The binder covers a largely helical face of an acyl carrier protein from Bacteroidota, where aspartates and glutamates lie beside a small hydrophobic patch and a lysine.

Target: MQKEVIVSKVNEFLIDEFEIESSQLSPDALLKDDLGIESLDFVDIAVIVEKEFGVKVVGEEVAGVRTVDDLYDYIYNKLNKN

Starting antibody Fv: VH: QVQLQESGPGLVKPSETLSLTCTVSGFSLSSKEIHWVRQAPGKGLEWLGVIDSSGSTSYNTPFTSRLTISVDTSKNQFSLKLSSVTAADTAVYYCARLRIRAGLHWGQGTLVTVSS VL: EIVLTQSPDFQSVTPKEKVTITCRASQSVRLFLHWYQQKPDQSPKLLIKHAAYLMSGIPSRFSGSGSGTDFTLTINSLEAEDAATYYCQQYYDTPLTFGQGTKLEIK

Backbone model:
Amino acid sequence: MQKEVIVSKVNEFLIDEFEIESSQLSPDALLKDDLGIESLDFVDIAVIVEKEFGVKVVGEEVAGVRTVDDLYDYIYNKLNKN
Amino acid sequence: QVQLQESGPGLVKPSETLSLTCTVSGFSLSSKEIHWVRQAPGKGLEWLGVIDSSGSTSYNTPFTSRLTISVDTSKNQFSLKLSSVTAADTAVYYCARLRIRAGLHWGQGTLVTVSS
Amino acid sequence: EIVLTQSPDFQSVTPKEKVTITCRASQSVRLFLHWYQQKPDQSPKLLIKHAAYLMSGIPSRFSGSGSGTDFTLTINSLEAEDAATYYCQQYYDTPLTFGQGTKLEIK
């Protein structure tokens, strides 16, 4: 799956599920400090990512996911690495 | 905050068409789906179908021949029509928005009674 | 279509007792299962999302467990206000489906 498709799908669920405005979505935006996504919200993100992409989100692996771009890259790497 | 309000006639005669509207407010729904669910008195919940903002629908199999769900995005309104009704179609009808993190967010529901 | 079968259909319960409601899916829904509570003349209210995660504002006496095909809702010490009908609902695939419901009454 191409990164552009991942970006589009992730932005859609951030807007729809978390009521984030599209103007807030830049690759450098911090999930917590800029978008207000708290650690408990990652339960929902993990479920949505699994449902949308078929990727199981591993708690230890997401500790370093801090920006929107980190989230895109996490999903990309889970889908596309051998 | 998204709000959903169902409206319709309350009483429908057998063999006629049941017609309901769902008015949505709070945010633009150009990218969102609306589900219809019903509950007969004393019975369980039954999913009827879904429509997205483009007008694309999916119907529960028993209803494919009788059910039409439509949208008017300029009015943030969704409509349900169920043809050839019988007493078995007596139910509270809900429109609902599905959010994975929040489940189905329901309107207050509207009772439709099918009776002569 | 994914069929959800709840057990029991009905239970009359004494306050303070533990109540267990089960939901069995005809095929795996992984963790994509919600539990709703419905009181008379009200729309259903989400209690537990994703099989096990308690919604904000729901008392801690409620809990959920399970994945795949077998799911459980537990009320650890029943209160009178818990008299209601409980539904499981899968969101793994369309059509969305519900269990047939479990009605709890207070003795």

All structures and effects on binding described here come from computed models of the complex, not from measurement. Numbering is sequential along each chain. Antibody residues carry the label VH or VL, and unlabelled residues belong to the target.

At the start, VH reaches Asp16, Glu17, Phe18 and Glu19, along with Asp41, Asp44 and Ile48, while VL lies along the helix from Val43 to Lys51. Each mutant is made from the best design so far, called the reference, and is compared with it.

The first mutant combines VH R97K, VL F32M and VL H50S. VH Arg97 holds Asp16 by a salt bridge and a hydrogen bond to its backbone, VL Phe32 rests against Val47, Glu50 and Lys51, and VL His50 hydrogen-bonds to Asp44 and touches Val47. Predicted binding is much weaker, and the edits are dropped. No reliable pose emerges, though removing two rings from around Val47 may loosen the fit.

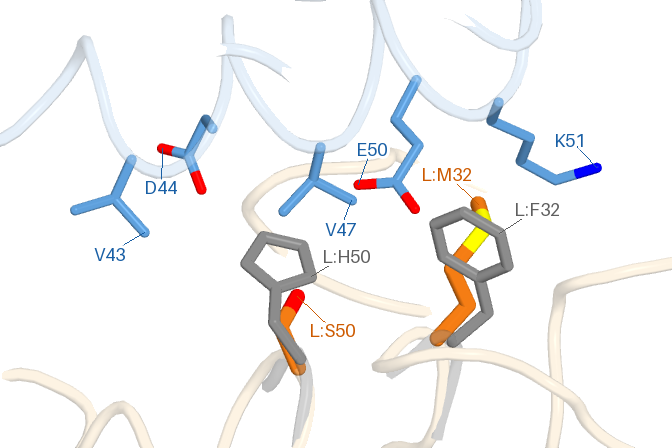
VL F32M and H50S are overlaid on the reference pose near Asp44, Val47 and Lys51, with old side chains gray, new ones orange and target residues blue. Each close-up shows one of several predicted models, with close polar atoms joined by dashes; the discussion ignores those that don't recur across predictions.

Next come VH I100V, VL F32L and VL Y92K. VH Ile100 touches Ile48 and bonds through its backbone to Glu17, VL Phe32 covers Val47, and the backbone of VL Tyr92 bonds to Lys51. This mutant is predicted to bind far more weakly. Its placement is uncertain, but the smaller hydrophobic side chains may cover the patch less well.

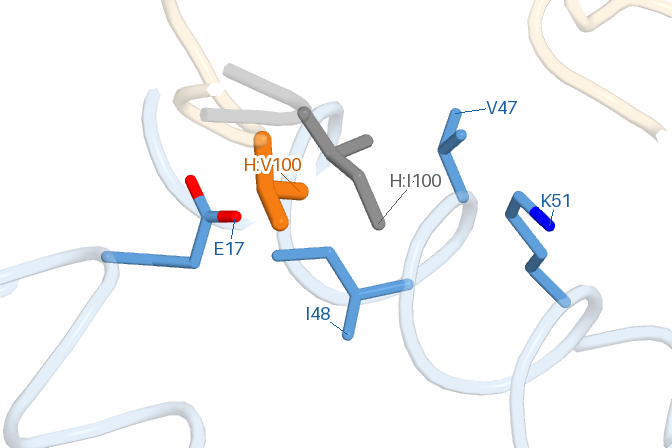
VH I100V is overlaid on the reference pose beside Glu17, Val47 and Ile48.

VH R101L, VL F32H and VL Y53E replace an arginine that bridges Asp41 and Asp44, the phenyl ring on Val47 and a tyrosine on Val43. Predicted affinity is much lower. The new contacts cannot be assigned, but removing a positive charge and adding a negative one probably suits this acidic face poorly.

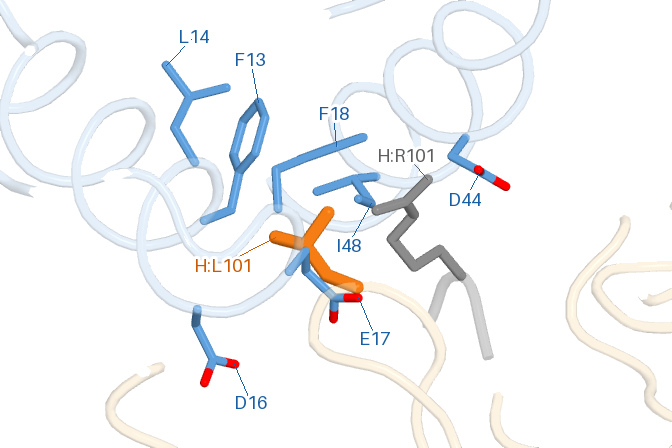
VH R101L is shown on the reference pose near Glu17, Phe18 and Asp44.

Another mutant carries VH R99K, VL L31F and VL K49R. VH Arg99 pairs with Glu19 and bonds to the Glu17 backbone, VL Leu31 touches Val47, and VL Lys49 pairs with Asp44. Predicted binding is essentially unchanged, so the reference stays. VL Arg49 keeps the salt bridge and VL Phe31 reaches both Val47 and Glu50, while VH Lys99 gives up Glu19 and bonds to the Asp16 backbone in place of VH Arg97. With every charge conserved, gains and losses may cancel.

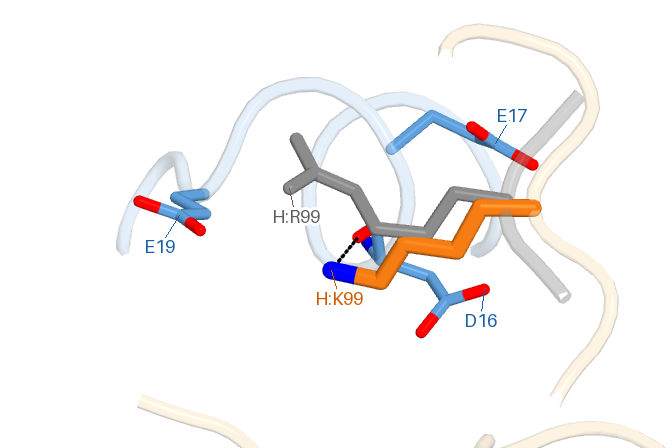
VH R99K appears with Asp16, Glu17 and Glu19.

VH S30T and S31N alter two serines with no steady hold on the target. The pair is expected to reduce affinity sharply. VH Asn31 lies against Glu12 and hydrogen-bonds to it, while VH Thr30 only grazes it. These added contacts do not explain the loss.

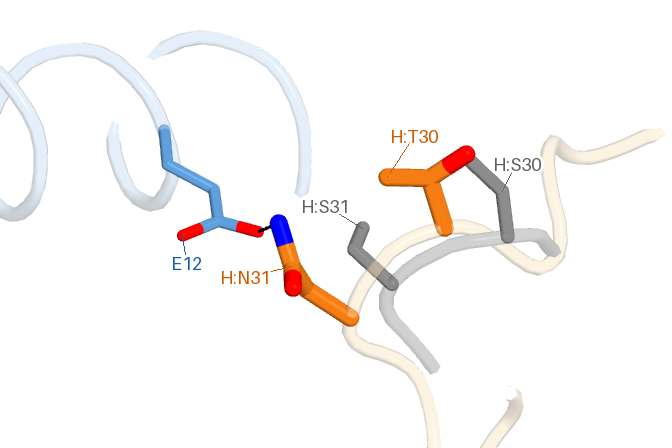
VH S30T and S31N appear beside Glu12, with the old binder overlaid on the new pose.

In the mutant with VH S58A, I100V and G103A, only the isoleucine originally contacts the target, at Glu17 and Ile48. It is expected to be a much weaker binder, and its pose is unresolved. A shorter side chain or the loss of a flexible glycine could disturb the third VH binding loop, CDR-H3.

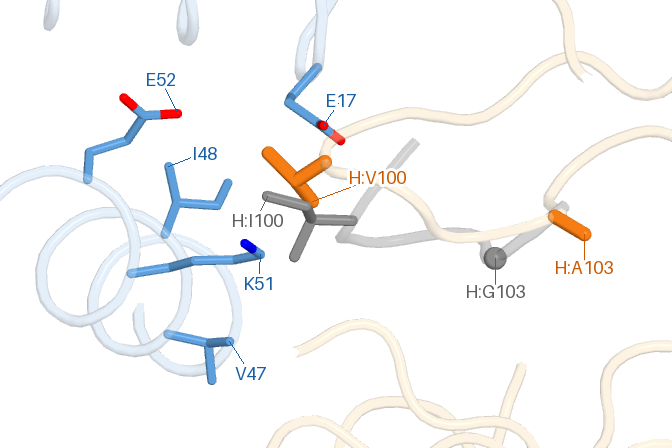
VH I100V and G103A are placed on the reference pose near Glu17, Ile48 and Lys51.

VH S31N, VH S56D and VL P95R change three residues that lack steady target contacts. The mutant is predicted to bind more tightly and becomes the reference, carrying all three edits forward. VH Asn31 rests against Glu12, and the other two still make no lasting contact. That packing may help, but the same asparagine accompanies a large loss when paired with VH S30T, so it cannot take the credit alone.

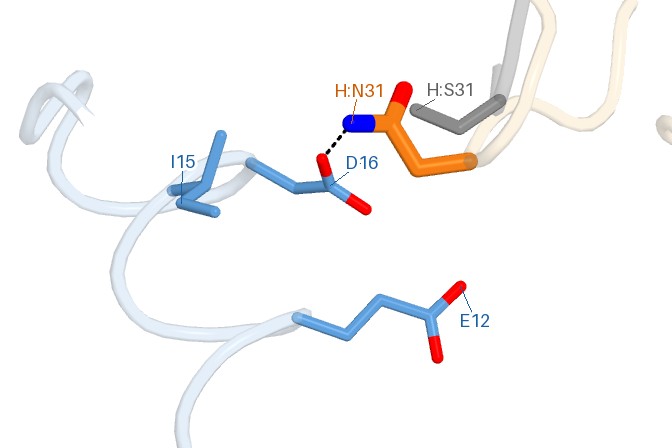
VH S31N is shown with Glu12, Ile15 and Asp16.

VH I100K, VH R101N and VL R30H act on the Ile48 contact, the bridges to Asp41 and Asp44, and a bridge to Glu50, respectively. Predicted affinity is far lower, with no dependable pose. Likely causes are the removal of two arginines from acidic partners and the placing of a charge against hydrophobic Ile48.

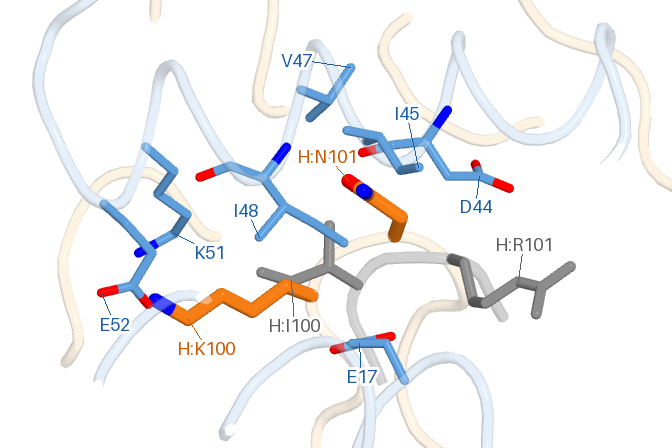
VH I100K and R101N are overlaid on the reference pose near Glu17, Asp44 and Ile48.

The next edits are VH R99K, VL R30Q and VL F32V. The old arginines pair with Glu19 and Glu50, respectively, and the phenylalanine spans Val47, Glu50 and Lys51. Predicted binding is much weaker. VH Lys99 keeps Glu19, but VL Gln30 loses contact and VL Val32 reaches only Val47. The pose shifts, and VH Lys32 loses its bridge to Asp16. Since VH R99K is tolerated in an earlier combination, the VL edits are the likelier cause.

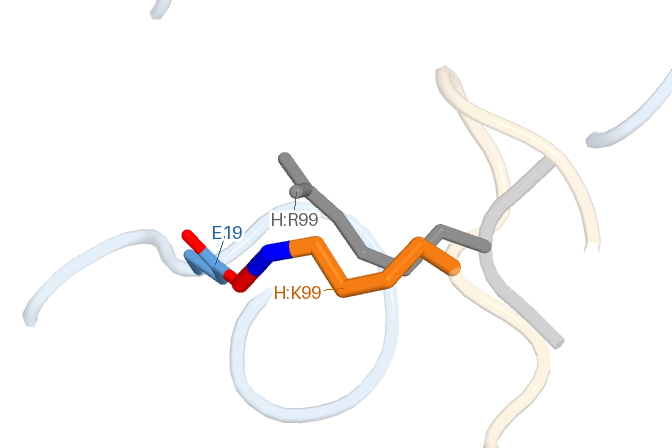
VH R99K appears beside Glu19, with the old binder overlaid on the new pose.

VH K32Y, VH R97K and VL H50V replace two partners of Asp16 and the histidine bonded to Asp44. Together they are expected to reduce affinity greatly. VH Lys97 forms a salt bridge with Asp16, but VH Tyr32 makes no steady contact, and VL Val50 keeps only the packing against Val47. One new bridge apparently cannot repay the polar contacts lost.

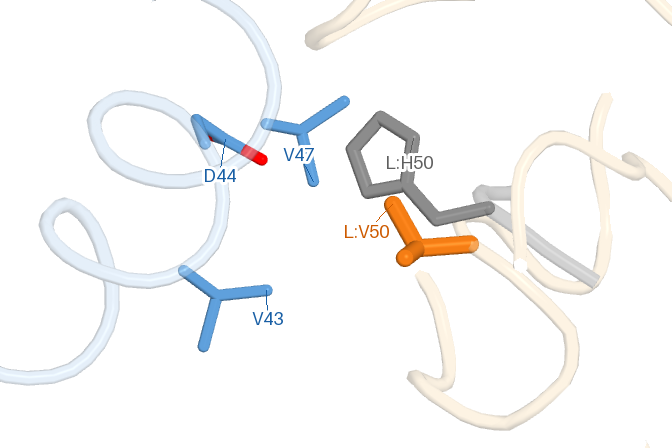
VL H50V is shown with Val43, Asp44 and Val47.

VL F32L, H50P and Y92L exchange two rings that touch Val47 and a tyrosine whose backbone bonds to Lys51. The mutant is predicted to bind much more weakly and cannot be placed with confidence. Proline cannot reproduce the histidine's hydrogen bond to Asp44 and may also distort its loop.

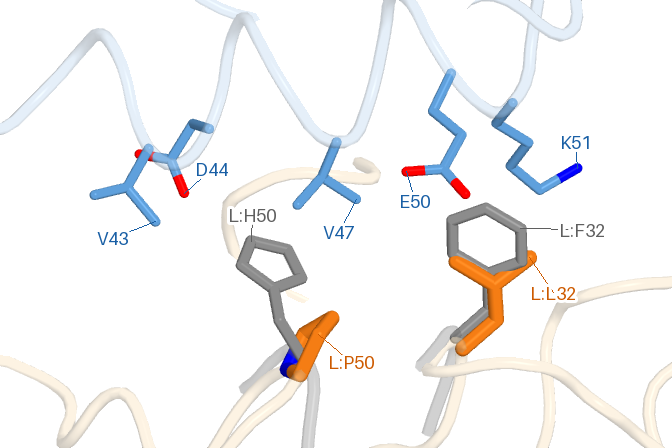
VL F32L and H50P are placed on the reference pose near Asp44, Val47 and Glu50.

VH K32A and R97G change the lysine that pairs with Asp16 and the arginine that bonds to its backbone. A far weaker binder is expected. No trustworthy pose is available, but neither replacement can supply those side-chain interactions, and glycine may also loosen CDR-H3.

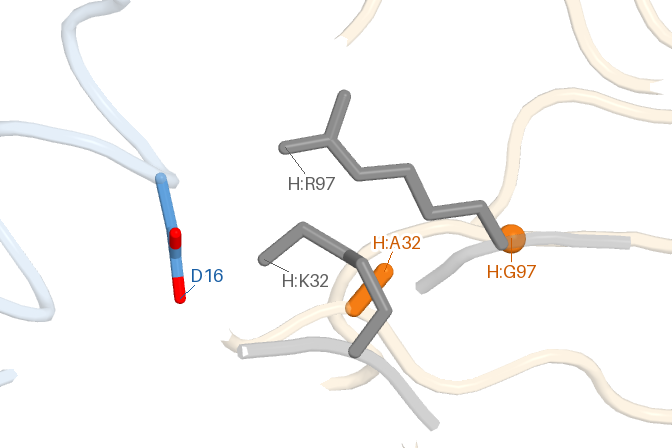
VH K32A and R97G are overlaid on the reference pose beside Asp16.

VH D52S and L98F alter residues in CDR-H2 and CDR-H3, neither in steady contact with the target. Predicted affinity is much higher, and both edits enter the reference. The new side chains also make no steady contact, yet VH Arg97 gains a salt bridge to Glu19 and VH Ile100 now presses against Glu17. The phenylalanine may brace CDR-H3, and removing an aspartate may ease repulsion from the acidic target, but the two effects cannot be separated.

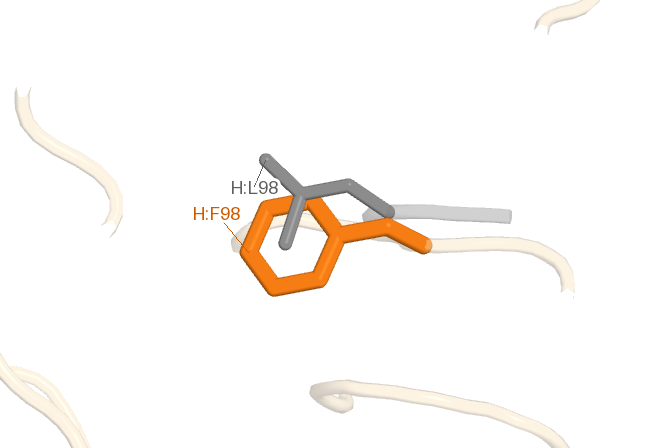
VH L98F is shown with no target residue close enough to draw.

VL H50R and Y53L replace the histidine on Asp44 and Val47 and the tyrosine on Val43. Predicted binding is far weaker, and the pose is uncertain. Although arginine complements an aspartate in charge, it may be too long for this site, or leucine may cover Val43 poorly.

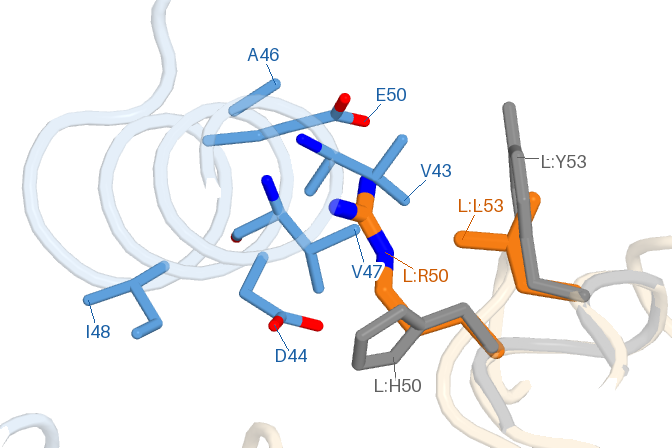
VL H50R and Y53L are shown on the reference pose near Val43, Asp44 and Val47.

Another mutant joins VH I100V, VL L31V and VL H50Q. The isoleucine touches Glu17 and Ile48, the leucine Val47, and the histidine Asp44 and Val47. It is predicted to bind much more weakly. VH Val100 and VL Gln50 preserve the old contacts, and the former adds Val47, but VL Val31 and VL Tyr91 both lose touch with Val47. Thinner VL packing there may contribute, though it hardly explains so large a loss.

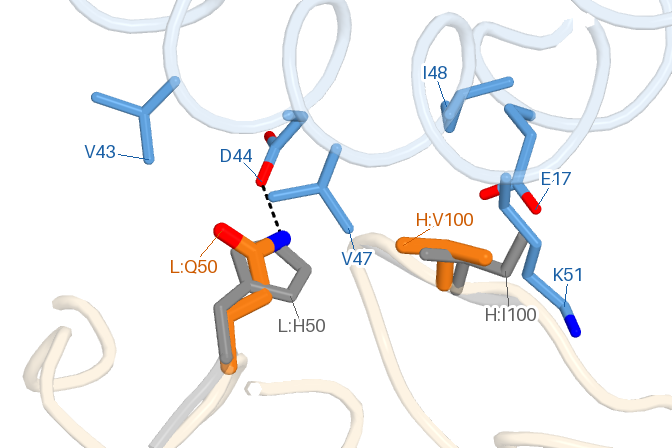
VH I100V and VL H50Q appear with Glu17, Asp44, Val47 and Ile48.

VH R99G and VL Y91F change the arginine on Glu17 and Glu19 and the tyrosine on Val47 and Lys51. Predicted affinity is lower. VL Phe91 keeps the tyrosine's contacts, whereas VH Gly99 only brushes Glu17, and VH Arg97 also loses its bridge to Glu19. The missing arginine is therefore the more likely cause.

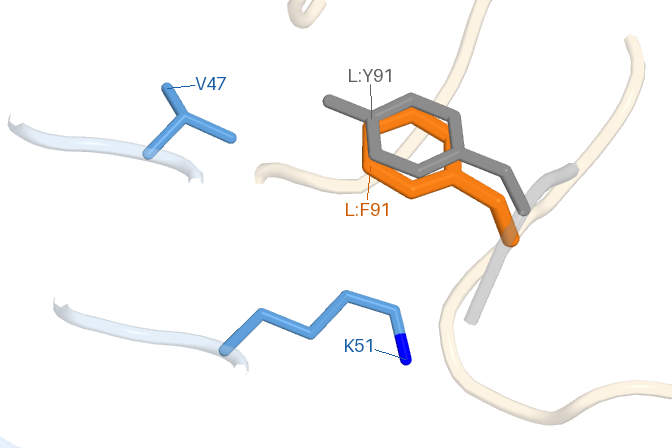
VL Y91F is shown with Val47 and Lys51.

VH I100N, VH R101H and VL Y91D replace the isoleucine on Ile48, the arginine bridging Asp41 and Asp44, and a ring on Val47 and Lys51. These edits are expected to reduce affinity severely. No pose is reliable, but polar groups on the hydrophobic patch and a more negative binder are both plausible penalties.

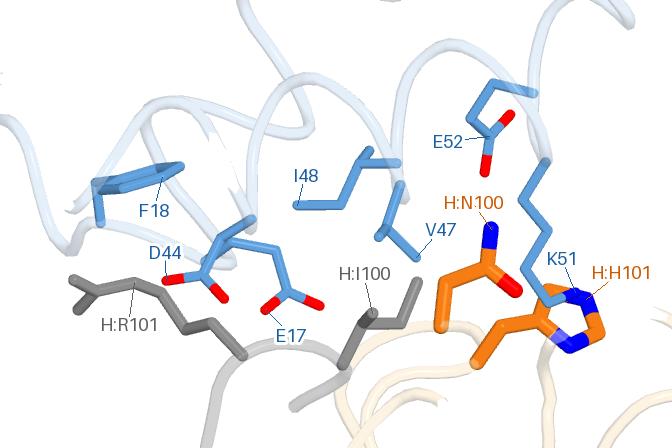
VH I100N and R101H are overlaid on the reference pose near Glu17, Phe18, Asp44 and Ile48.

VH K32Q, VH R101N and VL H50W alter one partner of Asp16 and two of Asp44. The mutant is expected to be a much weaker binder. Its contacts are uncertain, but neutral amides cannot form the old salt bridges, and tryptophan may crowd the helix.

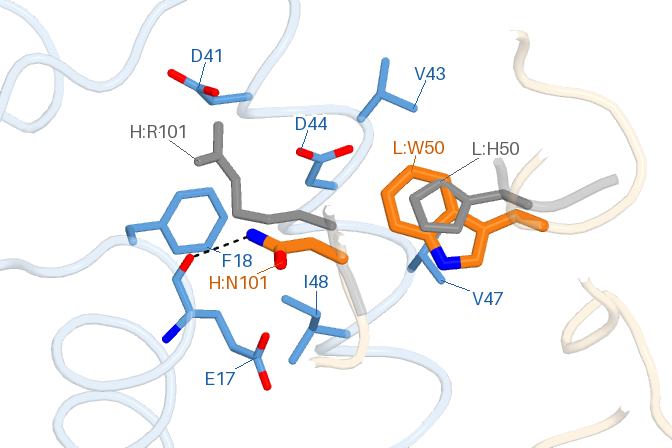
VH R101N and VL H50W appear with Glu17, Asp41, Asp44 and Val47.

The best design overall carries VH S31N, D52S, S56D and L98F with VL P95R. Its interface is modelled with confidence, and it is predicted to bind far more tightly than the starting Fv.

Final design: VH: QVQLQESGPGLVKPSETLSLTCTVSGFSLSNKEIHWVRQAPGKGLEWLGVISSSGDTSYNTPFTSRLTISVDTSKNQFSLKLSSVTAADTAVYYCARFRIRAGLHWGQGTLVTVSS VL: EIVLTQSPDFQSVTPKEKVTITCRASQSVRLFLHWYQQKPDQSPKLLIKHAAYLMSGIPSRFSGSGSGTDFTLTINSLEAEDAATYYCQQYYDTRLTFGQGTKLEIK

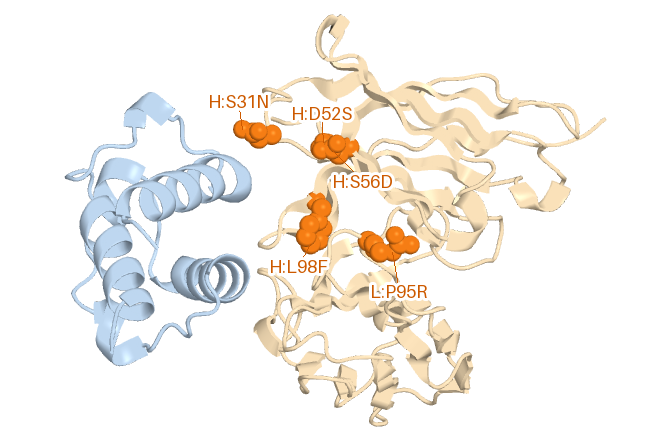
The final complex shows the target in pale blue and the binder in pale orange, with side chains that differ from the start as orange spheres.

The predictions favor a binder that meets this target's acidic residues with positive side chains: VH Lys32 at Asp16, VH Arg97 and Arg99 at Glu19, VH Arg101 at Asp41 and Asp44, VL Arg30 at Glu50, and lysine or arginine at VL position 49 for Asp44. They also favor full hydrophobic cover, with VH Ile100 on Ile48, VL Tyr53 on Val43, and VL Leu31, Phe32 and Tyr91 around Val47. VL His50 combines packing with a hydrogen bond to Asp44, and backbone hydrogen bonds hold Glu17 and Lys51.

They disfavor combinations that neutralize those charges, shrink the hydrophobic side chains or make them polar, or replace VL His50, although no edit is tested alone. Both predicted gains come from keeping the contact residues intact and editing positions that begin with no steady target contact.